# Side-chain substitutions in a minibinder against MsrB

The surface this binder covers on peptide methionine sulfoxide reductase MsrB runs from a hydrophobic stretch near the target's N-terminus, across a pair of adjacent phenylalanines, to a patch containing a tryptophan and a histidine. The binder is a 63-residue protein with three helices and a short C-terminal tail.

Target sequence: MKPNYILLLDFAAVFSYLSFVTGSAAQSGAHTPQNTPAVSGKTWHGSTLPDKEELKAKLSPLQFAVTQHDETEPPFKNEYWDNKQPGIYVDIVSGEPLFSSTHKYDSGTGWPSFYQPLAAGHIVEKEDRGLFFTRTEVRGRLADSHLGHVFSDGPPPTGLRYCINSAALRFIPADALDKECYGELLYLFDQ

Starting binder sequence: MTDMERAFIELFKRFKQGSLVPEGRRLFRRVMEYFINANEDAEELEKELKPEVEEFLKEVDPA

Predicted starting complex, target first:
């Protein structure tokens, strides 16, 4: 069976582009990783972080595999990929505020996607060399949880796509922020 | 969409970004050869490429 012509509509243009671009670059998309040292041993609210045995008991198998063993949850079958509610996403281990619904967008990938973190100092970025390509891994600063990756194919204003596992996150609705002791973040949703 | 078609699209994205390592660049060339020469040797070439294409696609969208 022949390949789908519609999906390859610009194949000849792609081939010519490859021949032309072998020296010039759309390398403008390379994101420089941030390397803030992991710190404290404390949660966001000041308690001692759980150790791995406590995490294994508290987290679901998927949450543990994602955060502690750098695994990836299935696309389109995770808790937050299509969540449209206003609120924040905190680290499931540390409670550290990581992302805001105000930066969330539908990337079509089947994972929750954000064009920036809530605060740059709350995440750590590391180079991740795969078998076929390099990526930039995103980890939570306090718990050193694997969160996902950041790509340079995102929308304005940043051009970035933080592609994050729902299993690494806990969602706090905007109307629960004060009750959950995140009242300092209410400004994201009022005014 | 077939795995070969998806692999081509995802390899092309990463080629434009400059993120392919040597193994990724070689796979991209072989996948391009598959689409350029599709009518005569496509079935045999797809069989040869399938394990590597599957491995690449597993890598593409870990979050």

At the start, binder helices 1 and 2 meet the N-terminal stretch, largely through aromatic side chains. Binder Arg14, Val21, Leu27 and one face of helix 3 gather around target Phe132 and Phe133, while the tail reaches target Trp111 and His149.

Every structure and every effect on binding described here comes from computation, with no experimental measurement behind it. Each trial makes one substitution in the template, meaning the best design so far, and is compared with it.

## Trial 1: proline 62 to arginine

With arginine in place of proline 62, the binder is predicted to bind far more tightly. The proline, in the tail, only grazes target Thr72 and Arg135. Arginine hydrogen bonds to the backbone of target Asp70, and its own backbone bonds to target Arg135. Elsewhere, binder Phe15 gains contact with target Val21.

The new bonds, perhaps helped by a more flexible tail, seem to outweigh placing a positive charge near target Arg135. This variant becomes the template.

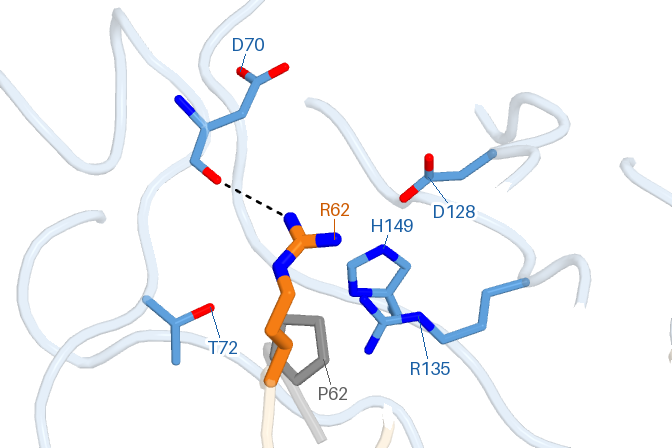
Proline 62 to arginine near target Asp70, Thr72 and Arg135, with the old side chain in gray, the new one in orange and target residues in blue. The close-ups each come from a single predicted structure, whose polar contacts are dashed; only those that persist from model to model count as bonds in the text.

## Trial 2: alanine 63 to tyrosine

Changing the terminal alanine to tyrosine weakens predicted binding. Alanine rests against target Trp111 while its backbone hydrogen bonds to target Thr72 and His149. Tyrosine keeps the tryptophan contact but loses both bonds, suggesting that its large ring displaces the chain end. Binder Glu59 gains a bond to the backbone of target Phe133, and binder Phe35 loses contact with target Pro3.

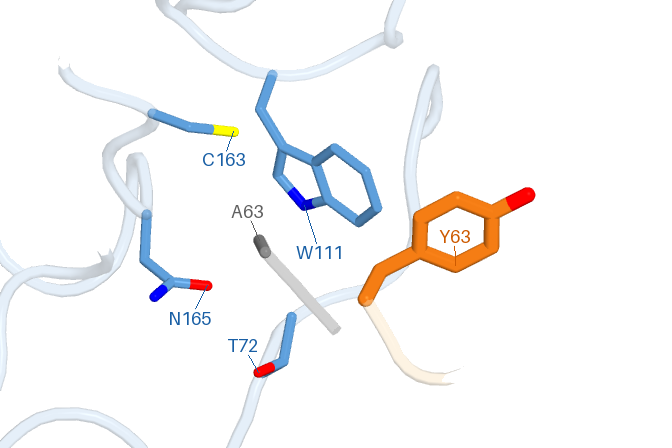
Alanine 63 to tyrosine, with target Thr72, Trp111, Cys163 and Asn165.

## Trial 3: alanine 63 to isoleucine

Isoleucine at the same position comes out ahead in the prediction. It extends alanine's contact with target Trp111 to Cys163, Ile164 and Asn165, and its backbone bonds to target Thr72 and His146, the latter replacing His149. A branched aliphatic group appears to fill this patch while leaving the backbone anchored.

Binder Glu59 again gains the bond to target Phe133, but it does so with tyrosine too, so packing is the likelier explanation. Ile63 joins Arg62 in the template.

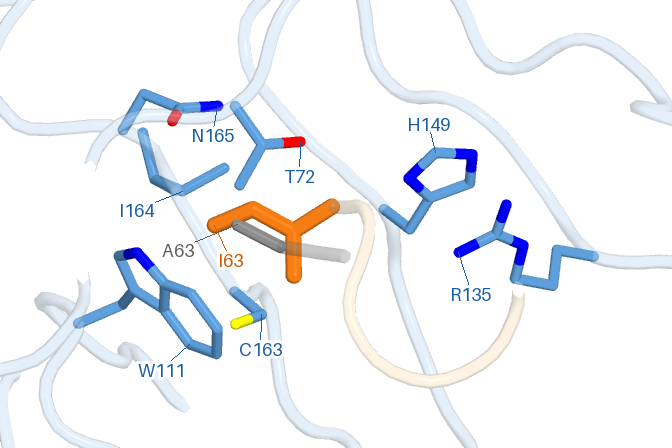
Alanine 63 to isoleucine among target Thr72, Trp111, Cys163, Ile164 and Asn165.

## Trial 4: arginine 62 to glutamate

Reversing the charge at position 62 is disfavored by the calculation. In the current template, arginine's only steady contact is its backbone bond to target Arg135, which glutamate preserves. Binder Glu23 loses contact with target Phe132, but the local contacts do not explain the result. An acid might seem a natural partner for target Arg135, yet no salt bridge forms.

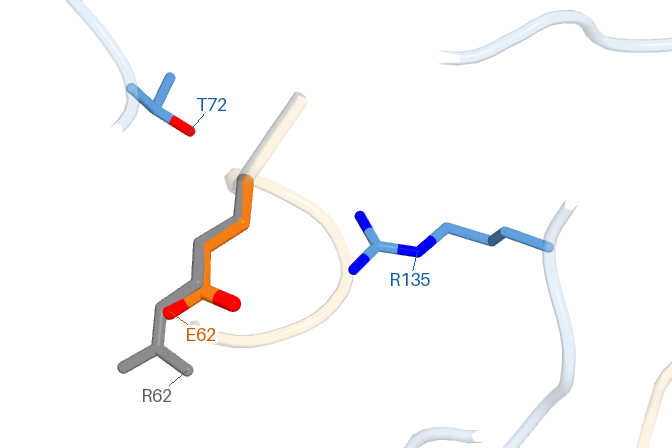
Arginine 62 to glutamate beside target Thr72 and Arg135, with the old binder overlaid on the new pose.

## Trial 5: glutamate 55 to isoleucine

Predicted binding is about the same with isoleucine at position 55 in helix 3. Glutamate lies against target Leu131 and Phe132, whereas isoleucine touches only Phe132, and binder Glu59 loses its bond to the backbone of target Phe133. The more hydrophobic residue finds no additional partner, and the template keeps Glu55.

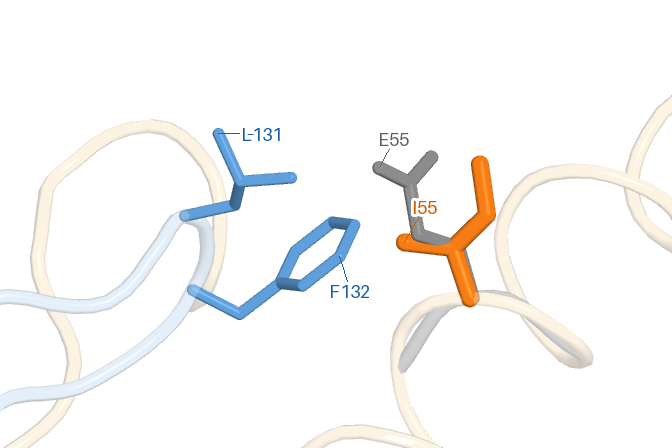
Glutamate 55 to isoleucine beside target Leu131 and Phe132, with the old binder overlaid on the new pose.

## Trial 6: isoleucine 63 to histidine

A binder ending in histidine is predicted to bind much more weakly. Histidine retains contact with target Trp111 and Cys163, adds packing against Thr72 and even hydrogen bonds to the Cys163 backbone. However, it gives up isoleucine's contacts with target Ile164 and Asn165, and one backbone bond moves from target His146 to His149. A flat, polar ring probably fits poorly here, and an extra hydrogen bond need not repay the cost of shedding water.

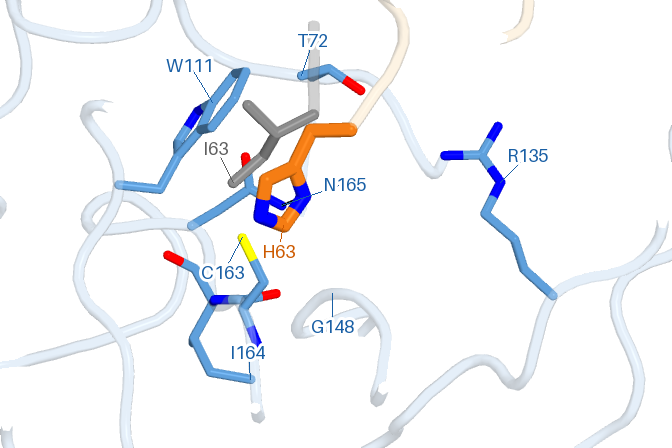
Isoleucine 63 to histidine among target Thr72, Trp111, Cys163, Ile164 and Asn165.

## Trial 7: glycine 24 to tyrosine

Tyrosine in place of glycine 24 comes out far behind in the prediction. The glycine, in helix 2, only brushes target Leu131 and Phe132. The variant cannot be placed reliably on the target, so its contacts are unknown. One plausible reading is that glycine leaves room for target Phe132 and a bulky ring takes that room away.

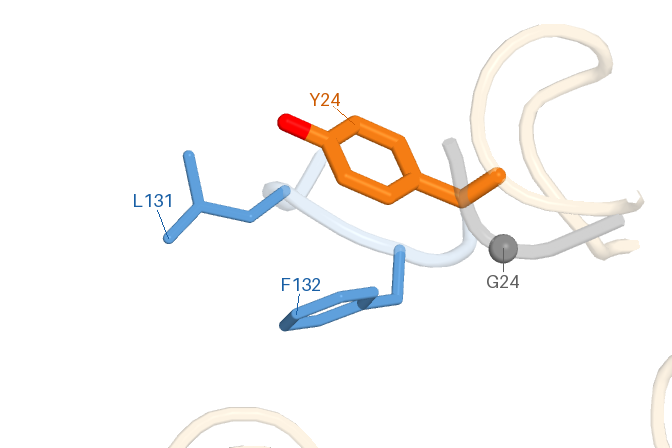
Glycine 24 to tyrosine near target Leu131 and Phe132, with the variant superimposed on the template's pose.

## Trial 8: isoleucine 63 to valine

Shortening isoleucine 63 to valine makes predicted binding weaker. Valine keeps the backbone bonds to target Thr72 and His146, touches all of isoleucine's packing partners and also lies against Thr72. The partners alone therefore do not explain the loss. With one carbon fewer, valine may simply fill the space less completely.

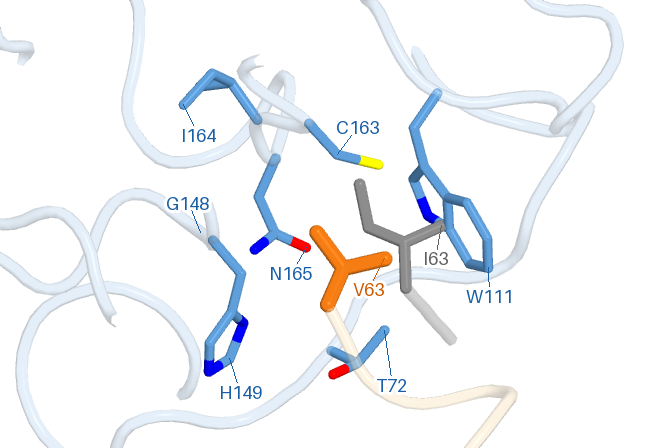
Isoleucine 63 to valine, with target Thr72, Trp111, Cys163, Ile164 and Asn165.

## Trial 9: serine 19 to isoleucine

The calculation has no clear preference between serine and isoleucine at position 19, in the loop after helix 1. Both make a backbone-to-backbone hydrogen bond with target Thr134. Isoleucine adds contact with target Phe133 and the binder shifts, with no net benefit. The backbone seems to matter more than the side chain here, and Ser19 stays.

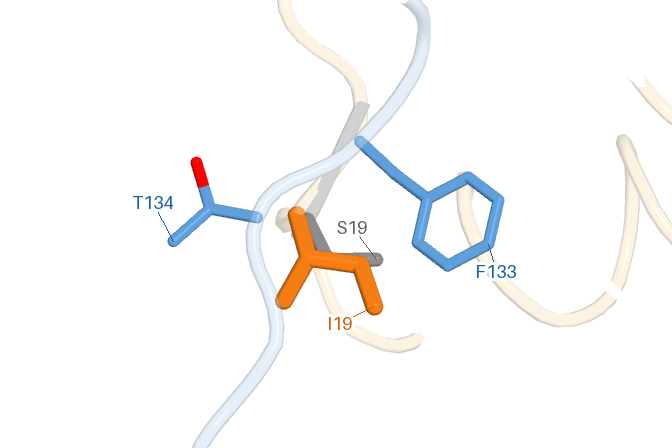
Serine 19 to isoleucine beside target Phe133 and Thr134, with the old binder overlaid on the new pose.

## Trial 10: leucine 27 to tryptophan

Enlarging leucine 27 to tryptophan is disfavored by the calculation. Either side chain reaches from helix 2 to target Phe132, so the larger ring gains no partner. Meanwhile, binder Glu23 loses contact with that phenylalanine, and binder Glu59 loses its packing against target Gly130 and its bond to the backbone of target Leu131. The added bulk probably disturbs the fit of its neighbors.

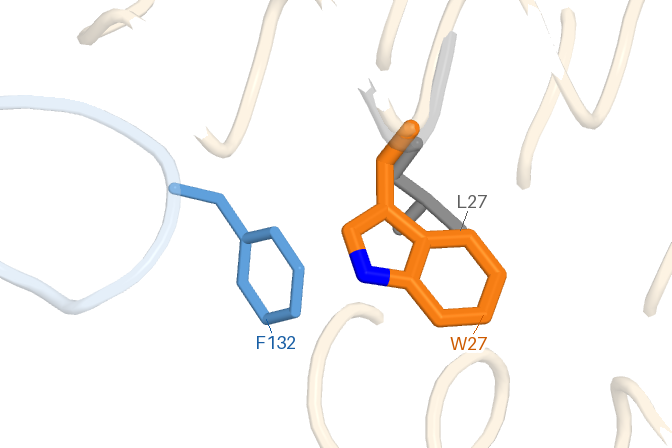
Leucine 27 to tryptophan beside target Phe132, with the old binder overlaid on the new pose.

## Trial 11: valine 21 to aspartate

With aspartate replacing its loop residue Val21, the binder is predicted to bind more weakly. Valine touches both target Phe132 and Phe133. Aspartate keeps the Phe133 contact and the backbone bond to Phe132, and adds a salt bridge to target Arg129 and a hydrogen bond to target Thr134. However, neither it nor binder Glu23 now packs against target Phe132. Nonpolar cover for that ring appears to be worth more than the new polar contacts.

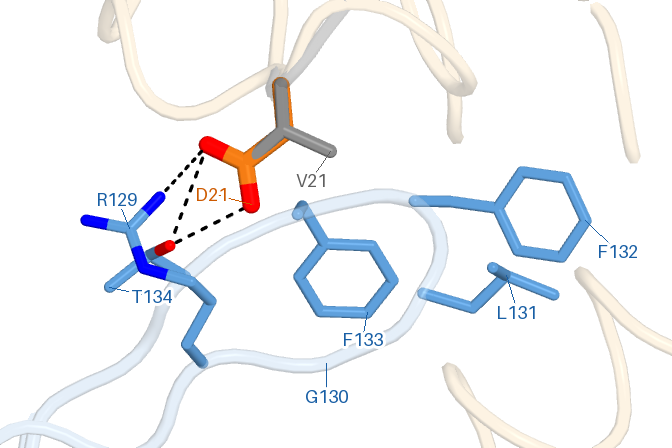
Valine 21 to aspartate near target Arg129, Phe132, Phe133 and Thr134, with the old binder overlaid on the new pose.

## Trial 12: glutamate 55 to leucine

Leucine at position 55 comes out roughly level with the template in the prediction. Like isoleucine, it keeps contact with target Phe132 and loses Leu131, while the bond from binder Glu59 to target Phe133 disappears. Two similar results suggest that aliphatic side chains offer no advantage here, and Glu55 remains.

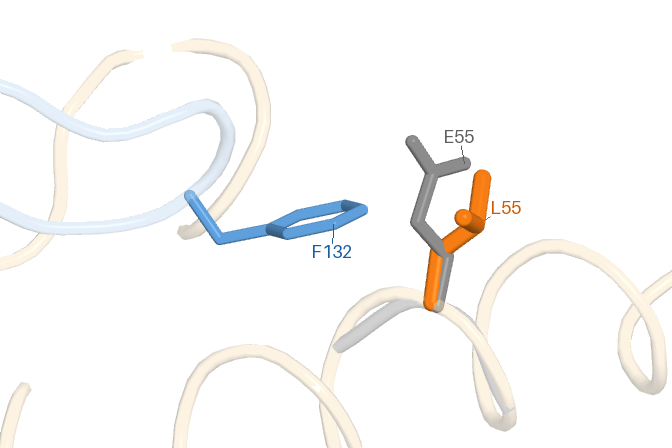
Glutamate 55 to leucine beside target Phe132, with the old binder overlaid on the new pose.

## Trial 13: glutamate 59 to tyrosine

Predicted binding is weaker when tyrosine replaces glutamate 59 in helix 3. Glutamate hydrogen bonds to the backbone of target Leu131, Phe132 and Phe133, and its own backbone bonds to target Arg135. Tyrosine trades these for a bond to the backbone of target Gly130, lying against Gly130, Phe133 and Arg135 in a shifted pose. A carboxylate can accept bonds from several backbone amides at once, a role that one hydroxyl is unlikely to fill.

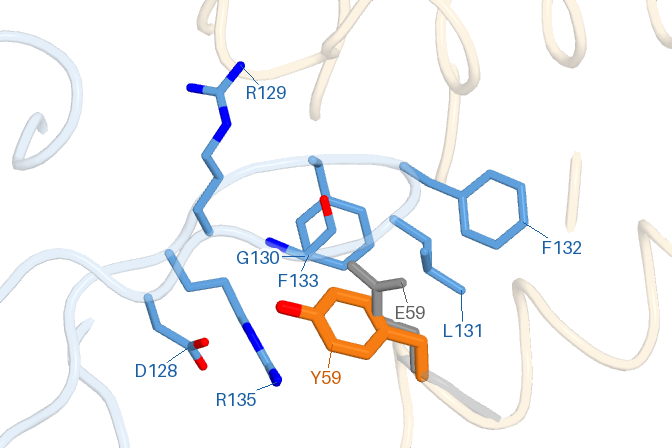
Glutamate 59 to tyrosine, with target Gly130, Leu131, Phe132, Phe133 and Arg135.

## Trial 14: proline 22 to isoleucine

Exchanging proline 22 for isoleucine leaves predicted binding essentially unchanged. Neither residue, at the start of helix 2, makes lasting contact with the target. Binder Glu23 loses its contact with target Phe132, which suggests that this contact alone counts for little. The template keeps its proline.

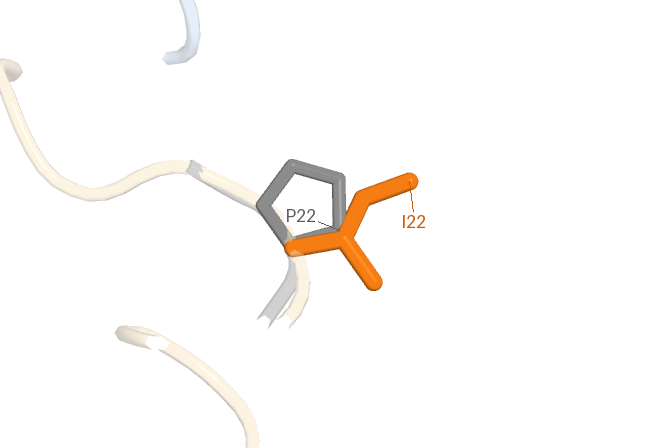
Proline 22 to isoleucine, with the old binder overlaid on the new pose and no target residue near enough to show.

## Trial 15: arginine 14 to phenylalanine

Phenylalanine at position 14 in helix 1 is favored by the calculation. Arginine touches only target Phe133, whereas the ring also reaches target Arg135 and Phe151. It plausibly extends the aromatic cluster while removing a positive charge from the vicinity of target Arg135.

Elsewhere, the backbone of binder Ile63 gains a bond to target His149, while binder Glu23 loses contact with target Phe132 and binder Glu59 loses its bond to target Phe133. Phe14 is carried into the template.

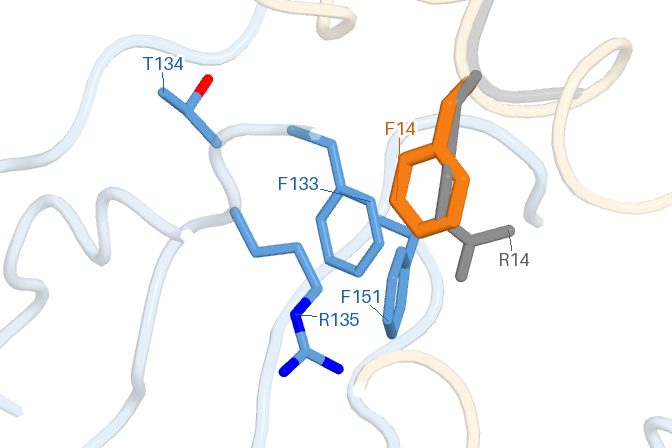
Arginine 14 to phenylalanine near target Phe133, Arg135 and Phe151, with the old binder overlaid on the new pose.

## Trial 16: glycine 24 to glutamate

Glutamate at position 24 makes predicted binding far weaker. Glycine sits just within reach of target Leu131 and Phe132, and once again its replacement yields no dependable pose. Since an acid and an aromatic residue fare similarly, lack of space is a likelier cause than charge alone.

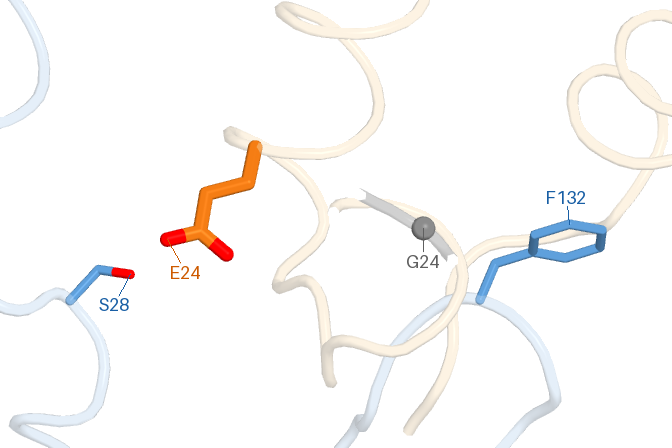
Glycine 24 to glutamate near target Ser28 and Phe132, with the variant superimposed on the template's pose.

## Trial 17: isoleucine 63 to glutamine

Ending the chain with glutamine comes out behind in the prediction. The backbone bonds to target Thr72, His146 and His149 all survive, as does packing against Thr72, Trp111 and Cys163. Contact with target Asn165 is lost, although binder Met32 gains one with target Phe11. With the anchoring intact, the flexible polar side chain is probably a poorer filler than isoleucine.

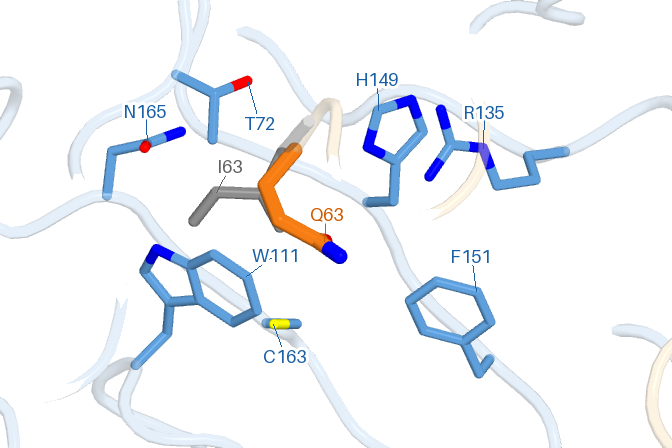
Isoleucine 63 to glutamine among target Thr72, Trp111, His149, Cys163 and Asn165.

## Trial 18: glycine 18 to threonine

With threonine at loop position 18, the binder is predicted to bind about as tightly as before. Glycine skims target Gln27 and Ser28, and threonine makes no persistent contact, though binder Glu23 regains its contact with target Phe132. This position seems to have room for a side chain, but the substitution is not kept.

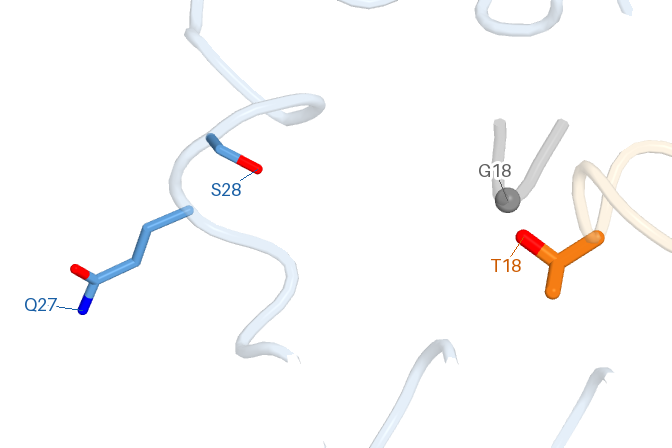
Glycine 18 to threonine near target Gln27 and Ser28.

## The resulting design

The best design overall is the template from trial 15, which combines proline 62 to arginine, alanine 63 to isoleucine and arginine 14 to phenylalanine. It is predicted to bind far more tightly than the starting binder, and its interface is modelled with confidence.

Final binder sequence: MTDMERAFIELFKFFKQGSLVPEGRRLFRRVMEYFINANEDAEELEKELKPEVEEFLKEVDRI

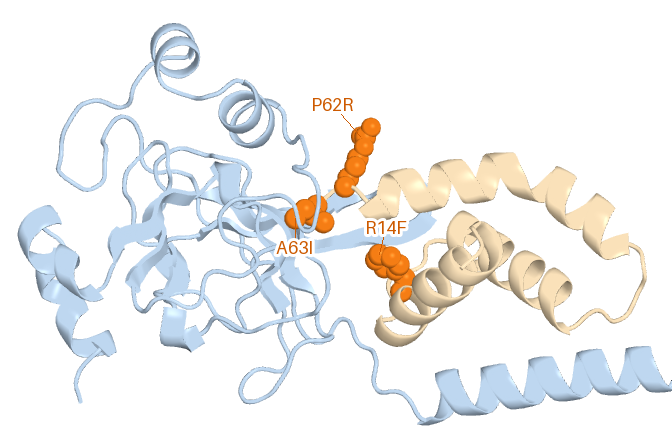
The whole final complex, with the target in pale blue, the binder in pale orange and the side chains that differ from the start as orange spheres.

## What this target wants from a binder

The predictions favor a close enclosure of target Phe132 and Phe133, supplied by binder Phe14, Val21, Leu27 and the helix 3 face that includes Phe56 and Val60. Among the residues compared, they prefer an aromatic ring at binder position 14, a small hydrophobic group at 21, leucine at 27, glutamate at 59 and glycine at 24. Binder Phe12, Phe15 and Met32 cover target Tyr17, Leu18 and Val21, though no trial tests their contribution.

In the binder's tail, the calculation favors arginine over proline or glutamate at 62. At 63 it favors isoleucine, which appears large enough to fill the patch by target Trp111 and Cys163 while preserving backbone bonds to target Thr72, His146 and His149.

The predictions weigh most heavily against tyrosine or glutamate at binder position 24 and histidine at 63. They also disfavor smaller, polar or aromatic replacements for Ile63, large rings at 27 and 59, and an acid at 21, even one that forms a salt bridge. The substitutions tried at binder positions 18, 19, 22 and 55 make little difference to predicted binding.